# Mutating a nanobody against cellulose synthase

The surface of cellulose synthase covered by this nanobody was a patch of strands and adjoining loops, where exposed backbone and a few hydrophobic side chains lay among many polar and charged ones.

Target sequence: MSKQKLTILQVVPRGGISKRTNQPWEIHTAQCVLEQETSEGKQILVGTINLPNALKDSAPGDYLAEFALQQSMEGKLEPRIVSLVPFGRPTAKPAANANA

Starting nanobody: QVQLQESGGGLVQPGGSLRLSCAASGFIFRLYNMSWVRQAPGEGREWVSRINAGDGKTYYADSVKGRFTIARDNVKNTLYLLMDSLKSDDTAVYYCARVDDYNDPDGLYDYWGQGTQVTVSS

Here is the predicted structure of the unmutated complex.
């Protein structure tokens, strides 16, 4: 699977307590720029993608991202990031709890 | 296709121990938070424990804290629940559940196993 260049601009956490399960929940949305090669040439996409919990602490910066398709509850095939390999420097410093 | 298969339930005396396993397939296990949820006869489902995919943090309902341990093996794609100091109130069907933290802001579970029965009686 080829990897694509993904620039993370920031990661925005959202969360609360689920009324249905009475447990905490948290979603981590990366605001990002994706470069990909198409039959029409290089394409630049700006948007958001939710990060898996394993990658929630990714610093802003440039990455080589690998994607896989995963099945949603409704049966749709949706892209999910399966790895982020940094290259270059992060674009922002971590908060005071930098190693979390 | 996503599959979750629990095993390891059974009959045990109060104060005893059991280890539940949940074999996962059909998805990239290491990317998903996972939970155990139980349902006692005639009751609704009660969240028991959760383990995060990346940071490995564990969370426990107050009713099991200090007695149960959740763990995962991302190489074998298996979720575990180690249950110690079992009480009659722990009698329930125990379900393995995958956390939907991609598209559901309420943190609902999108896939469930079939469950394994745990019975604690003297």

All structures and outcomes here were computed, with each effect judged at a predicted interface rather than measured. Numbering runs sequentially along each chain, without an antibody scheme, and residues belong to the binder unless marked as the target's.

In the starting model, I28 and L31 of CDR1 rested on target V82, while CDR2 reached target P24, N53 and K56. In CDR3, Y102 lay against target N50, P52 and R80. Each variant was compared with the parent sequence, meaning the best design up to that point.

## Y109->D

The Y109->D variant was predicted to bind more strongly than the starting design, and it became the parent sequence. This CDR3 tyrosine had packed against and hydrogen-bonded to target Q23, whereas aspartate only grazed target M73. Elsewhere, I28 and R98 gained hydrogen bonds to target Q70 and Q71, respectively, and Y111 settled against target S72. Removing the bulky ring may have let the binder sit closer to that strand.

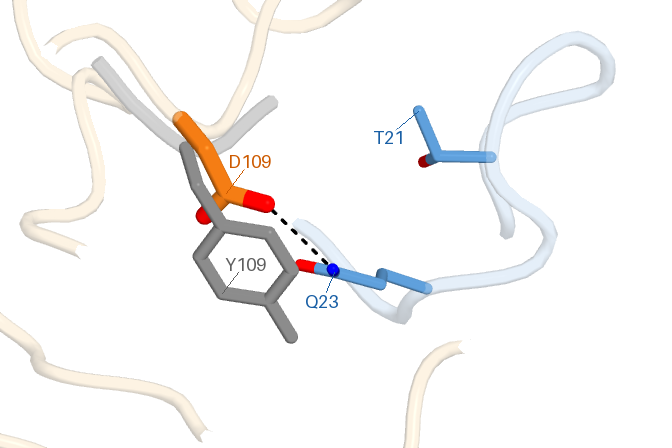
Y109->D near target T21 and Q23, with the old side chain gray, the new one orange and target residues blue. Throughout, dashed lines are the polar contacts of just the one model drawn; the description keeps to bonds found in a majority of the models.

## G54->K

As a result of G54->K, predicted affinity fell, and glycine stayed. In CDR2, the G54 backbone had hydrogen-bonded to target N53. The lysine variant could not be placed reliably, so repulsion from nearby target K56 is only a possible explanation.

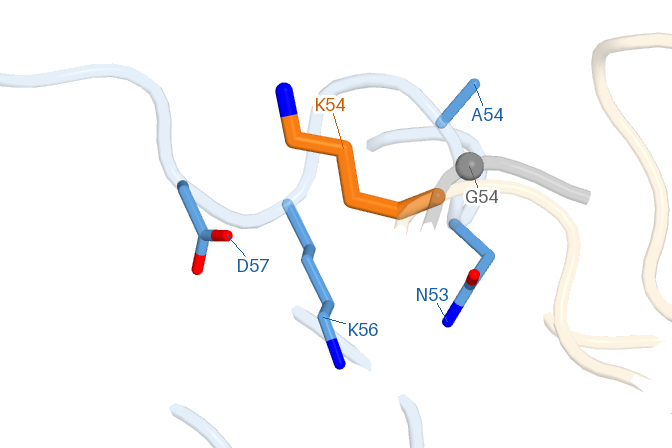
G54->K beside target N53, A54, K56 and D57.

## G54->V

After G54->V, the modelled interface was far less stable, and the mutation was discarded. No dependable pose emerged. A beta-branched side chain may have been hard to accommodate where glycine's backbone had bonded to target N53.

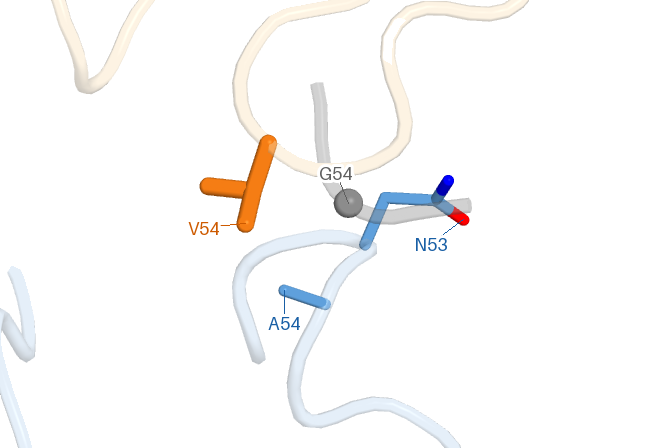
G54->V beside target N53 and A54.

## Y102->F

Y102->F was predicted to leave binding about unchanged, so tyrosine was retained. Phenylalanine kept this CDR3 position's backbone hydrogen bond to target N50 and its packing against target P52 and R80. It lost the hydroxyl's bond to the target N50 backbone and leaned on target L51 instead. The ring therefore seemed more important than the hydroxyl.

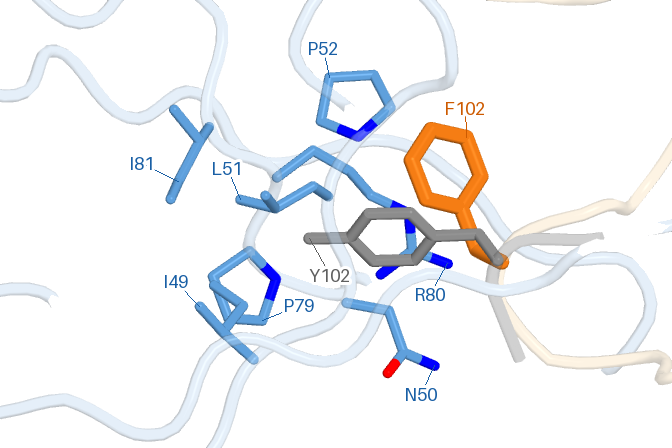
Y102->F among target N50, L51, P52 and R80.

## N33->L

With N33->L, the binder was expected to bind about as tightly, and the parent sequence stood. Leucine in CDR1 packed against target N53, which asparagine had only brushed, and the A53 backbone gained a hydrogen bond to the same residue. D55 stopped packing against target K56, perhaps offsetting these gains.

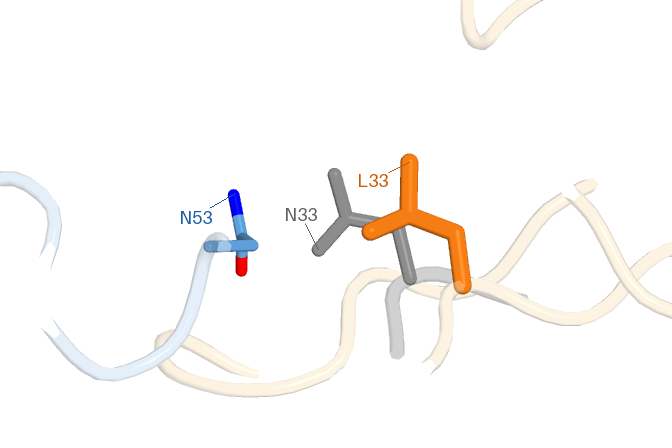
N33->L next to target N53.

## G54->N

The model indicated that G54->N weakened the interface, and it was dropped. Asparagine kept the backbone bond to target N53 and added packing against target N53, A54 and K56. However, neighbouring D55 lost its salt bridge to target K56, and Y111 left target S72. The new contacts apparently did not repay those displaced.

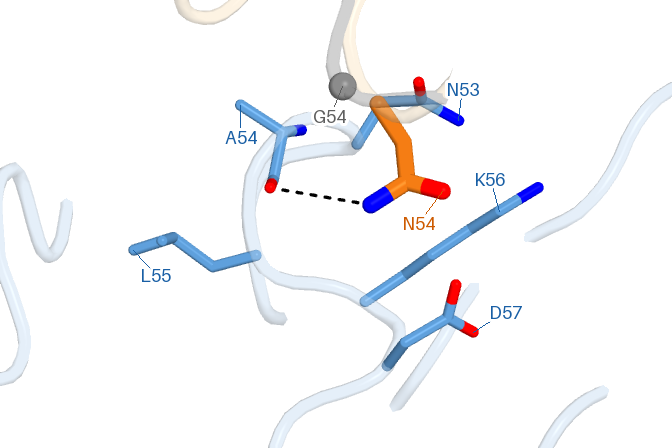
G54->N along the target loop from N53 to D57.

## I28->T, D101->G and N103->S

The variant carrying I28->T, D101->G and N103->S had weaker predicted binding than the parent sequence and was set aside. I28 had contacted target Q70 through packing and a backbone hydrogen bond. In CDR3, D101 had only skimmed target E26 and I27, and N103 target E78 and R80. Without a reliable pose, the loss could not be traced to any one mutation.

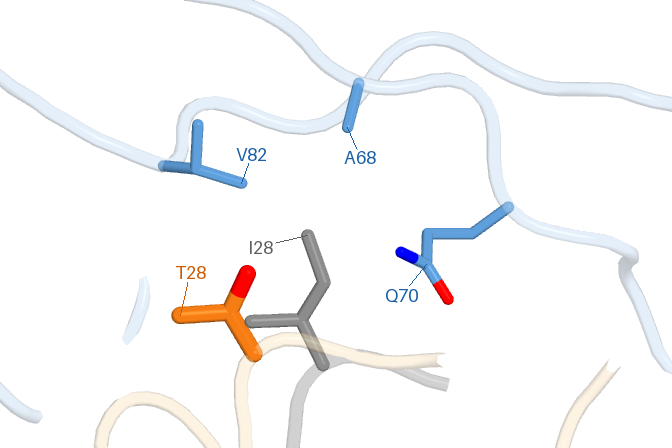
I28->T near target A68, Q70 and V82.

## G54->W

As a result of G54->W, predicted affinity was essentially neither gained nor lost, and glycine remained. Tryptophan gave up the backbone bond to target N53 but spread across target P52, A54, L55, I81 and V82. Meanwhile, L31 lost target P52, and D55 its salt bridge to target K56. Broad hydrophobic contact plausibly repaid the cost of replacing glycine, as lysine, valine and asparagine had not.

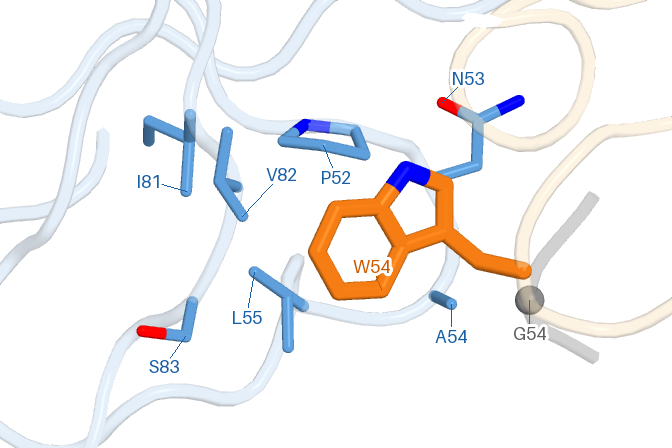
G54->W with target P52, A54, L55, I81 and V82.

## L31->A

The interface after L31->A was predicted to be much less stable, so leucine was kept. It had covered target P52 and V82 from CDR1, and the alanine variant had no trustworthy pose. A methyl group was probably too short to span this hydrophobic patch, suggesting that L31 served as an anchor.

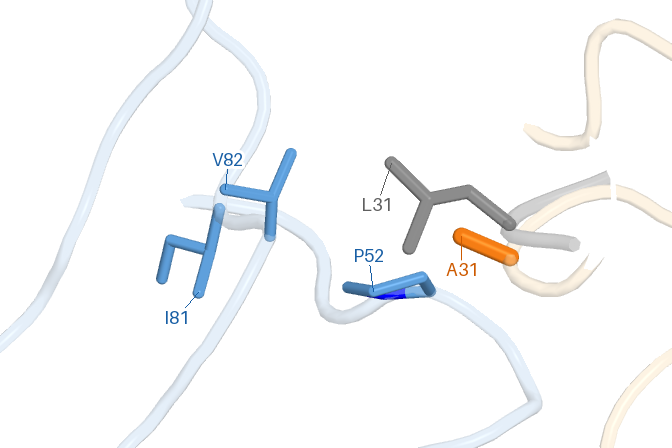
L31->A facing target P52, I81 and V82.

## L31->Y, R50->M and D55->N

Together, L31->Y, R50->M and D55->N were predicted to weaken binding greatly and were rejected. They altered the leucine on target P52 and V82, the CDR2 arginine bonded to the target P24 backbone, and the aspartate paired with target K56. Any of these could have mattered, and the bound arrangement was too uncertain to say more.

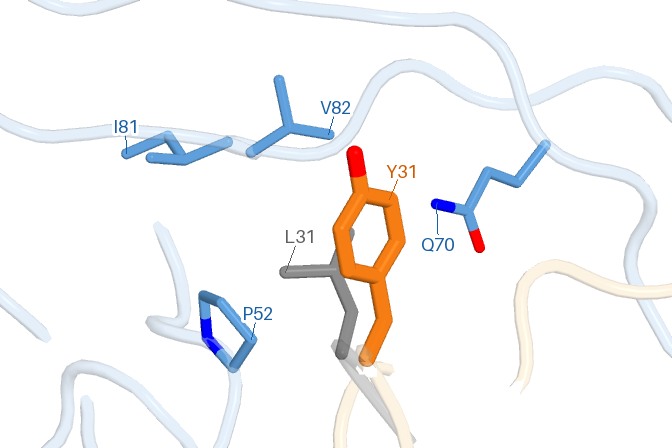
L31->Y near target P52, Q70, I81 and V82.

## R30->S, L31->Y and Y59->L

With R30->S, L31->Y and Y59->L, the binder was expected to bind less tightly, and none was kept. R30 had scarcely reached target V82, while Y59 in CDR2 had rested on target P24. Tyrosine may have fitted poorly into leucine's place on target P52 and V82, but it was never tried alone, and this variant gave no convincing pose.

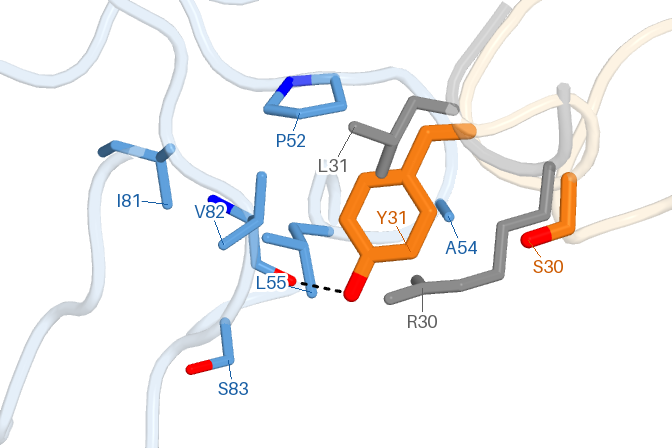
L31->Y and R30->S near target P52, A54 and V82.

## D55->L, D106->Y and L108->I

According to the model, D55->L, D106->Y and L108->I sharply weakened the interface, leaving the parent sequence in place. In CDR3, D106 had lightly touched target S18, R20 and T21, and L108 had lacked a steady partner. Removing the charge that paired with target K56, or adding a bulky ring at 106, could have contributed, although the pose was unresolved.

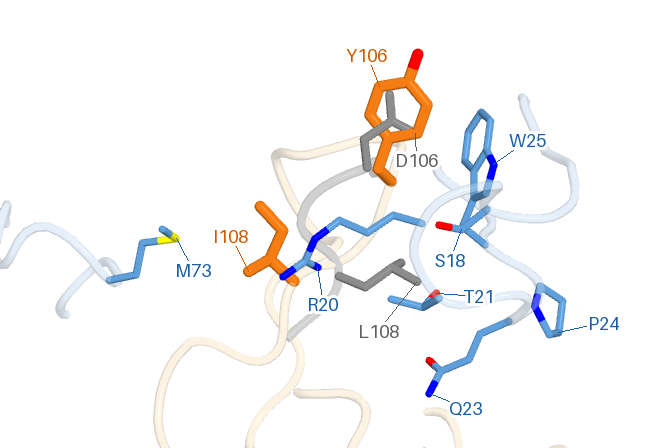
D106->Y and L108->I near target S18, R20, T21 and W25.

## N33->A, D106->S and L108->D

The variant combining N33->A, D106->S and L108->D showed stronger computed binding and became the parent sequence. S106 made a backbone hydrogen bond to target S18 and packed against target W25, where aspartate had made only glancing contacts. D108 brought a negative charge just within reach of target R20, while A33 lost asparagine's faint contact with target N53. Framework V2 also engaged target Q71. Relocating the charge may have suited CDR3, but no mutation could be credited separately.

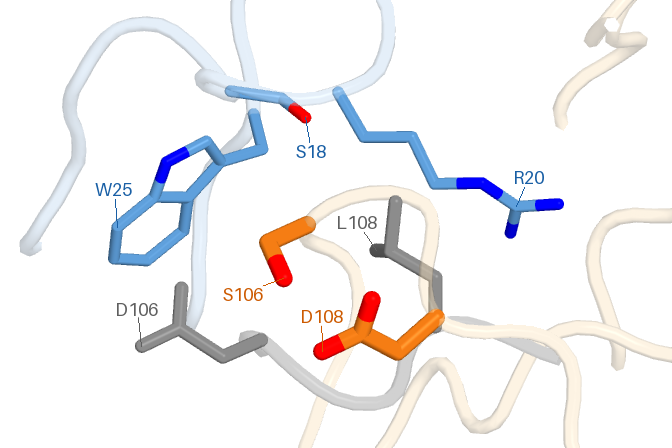
D106->S and L108->D near target S18, R20 and W25, with the old binder laid onto the new pose.

## N103->H

As a result of N103->H, predicted affinity rose, and histidine was carried forward. Asparagine had hydrogen-bonded to target N50, whereas histidine bonded to target E78, a natural acceptor for an imidazole donor. L31 also gained backbone-to-backbone bonds with target N53 and A54, although I28 and G54 lost their backbone bonds to the target. Part of the benefit may thus have come from resettling the loops.

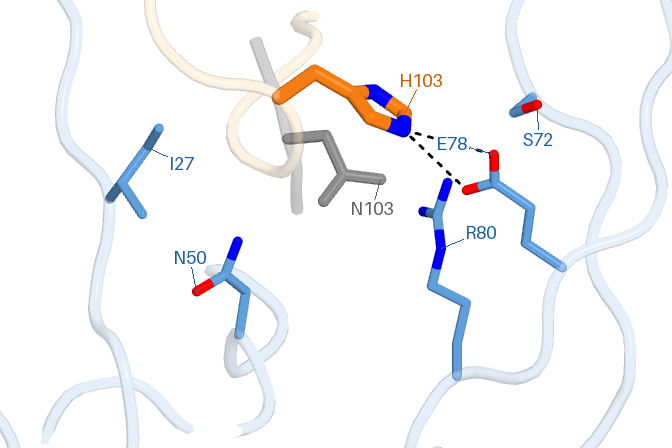
N103->H among target N50, E78 and R80.

## S35->D, R50->G and A53->S

After S35->D, R50->G and A53->S, the modelled interface was far less stable, and the set was discarded. D35 in CDR1 gained a salt bridge to target R20. However, glycine erased R50's salt bridge to target E26 and its bond to the target P24 backbone, while S53 held target N53 and A54 more loosely than alanine had. L31 lost its backbone bonds too. These losses probably outweighed the new charge pair.

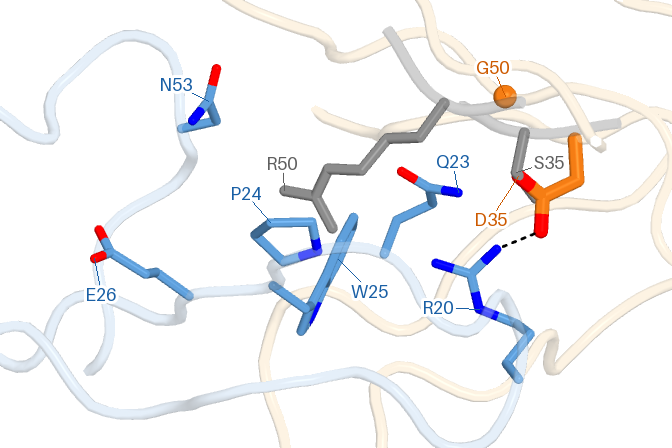
R50->G and S35->D near target R20, Q23, P24 and E26.

## R98->H

R98->H was predicted to weaken binding, so arginine stayed. From the base of CDR3 it had hydrogen-bonded to the target Q71 backbone, whereas histidine merely brushed target Q70. V2, I28 and L31 also lost contacts. Despite new hydrogen bonds elsewhere, arginine's reach appeared hard to replace.

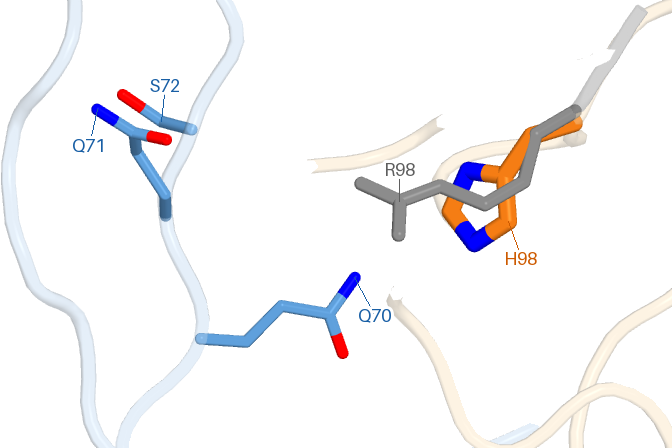
R98->H beside target Q70, Q71 and S72.

## R30->W, D55->Q and S106->N

With R30->W, D55->Q and S106->N, the binder was expected to bind much less tightly, and the parent sequence stood. W30 packed against target A54, which arginine had only grazed, and position 106 remained marginal near target S18. Neutral Q55 lost the salt bridge to target K56. That may have contributed, but G54->W had lost the same bridge without a net penalty, so the contacts did not fully explain the drop.

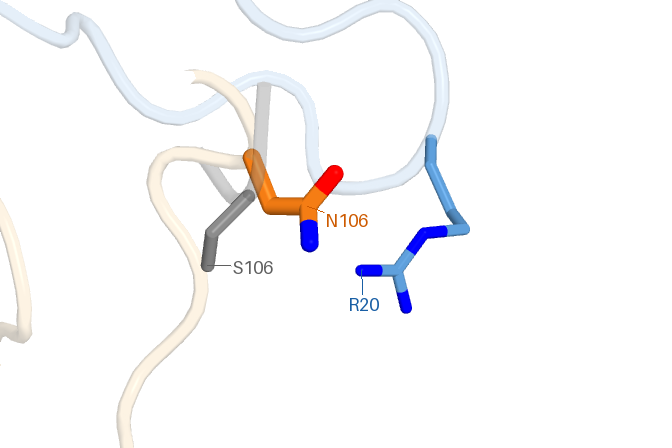
S106->N near target R20.

## I28->V

The model indicated that I28->V weakened the interface, and isoleucine was retained. Though only one carbon smaller, valine lost the packing against target Q70 and V82. Hydrogen bonds from V2 and R98 to target Q71, and from Y111 to target S72, also disappeared. I28 seemingly helped seat the binder along this strand.

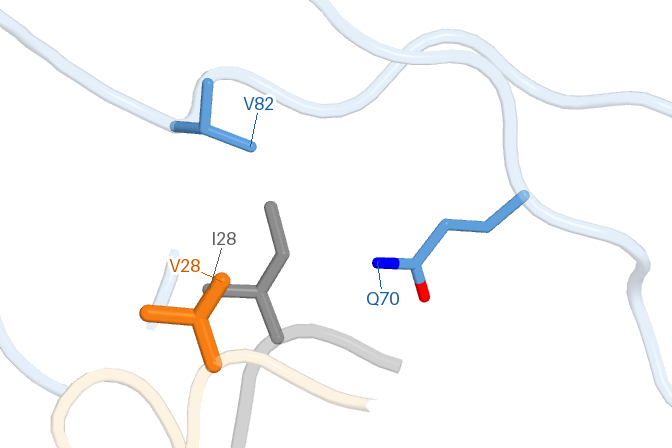
I28->V beside target Q70 and V82.

## D101->N, Y102->E and D104->I

The variant with D101->N, Y102->E and D104->I was predicted to bind more weakly and was not adopted. N101 traded contacts with target E26 and N53 for target L51 and P52. E102 formed a salt bridge to target R80, but left target P52 and sat near the like charge of target E78. I104 replaced a salt bridge to target R14 with packing, and H103 lost its bond to target E78. Overall, CDR3 probably matched the local charges less well.

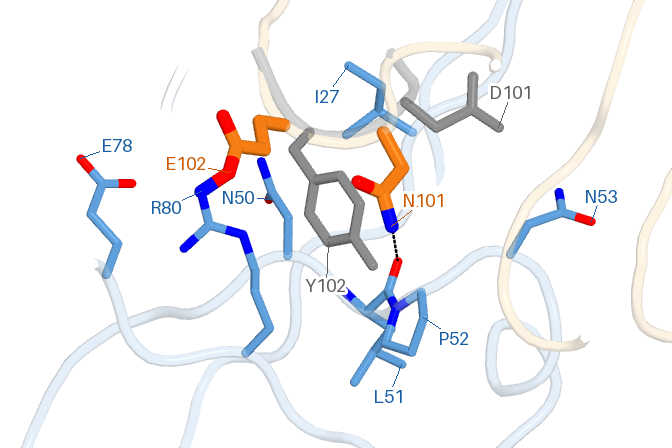
Y102->E and D101->N among target N50, L51, P52, E78 and R80.

## The resulting design

The best design was the N103->H variant, which also carried N33->A, D106->S, L108->D and Y109->D. Its interface was modelled with confidence, and its predicted binding was far stronger than that of the start.

Final sequence: QVQLQESGGGLVQPGGSLRLSCAASGFIFRLYAMSWVRQAPGEGREWVSRINAGDGKTYYADSVKGRFTIARDNVKNTLYLLMDSLKSDDTAVYYCARVDDYHDPSGDDDYWGQGTQVTVSS

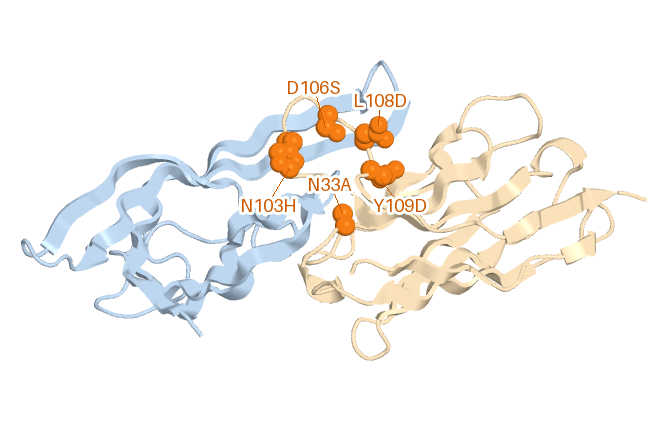
The final complex, with the target pale blue, the binder pale orange and side chains that differ from the start as orange spheres.

## What this target wants from a binder

The predictions favored sizeable aliphatic side chains at I28 and L31, covering target Q70, V82 and P52, and a long hydrogen-bond donor at R98 for the target Q71 backbone. Shortening any of these alone cost predicted affinity, especially at L31. Either tyrosine or phenylalanine served at 102 against target P52 and R80. Histidine was preferred at 103, facing target E78, and aspartate over tyrosine at 109.

Around these positions, the favored design paired R50 with target E26, D55 with target K56, D104 with target R14 and D108 with target R20, although these binder positions were only ever mutated in combinations. The predictions argued against sets of mutations that removed such charges, and against lysine, asparagine or especially valine at G54, where even tryptophan's broad packing only broke even.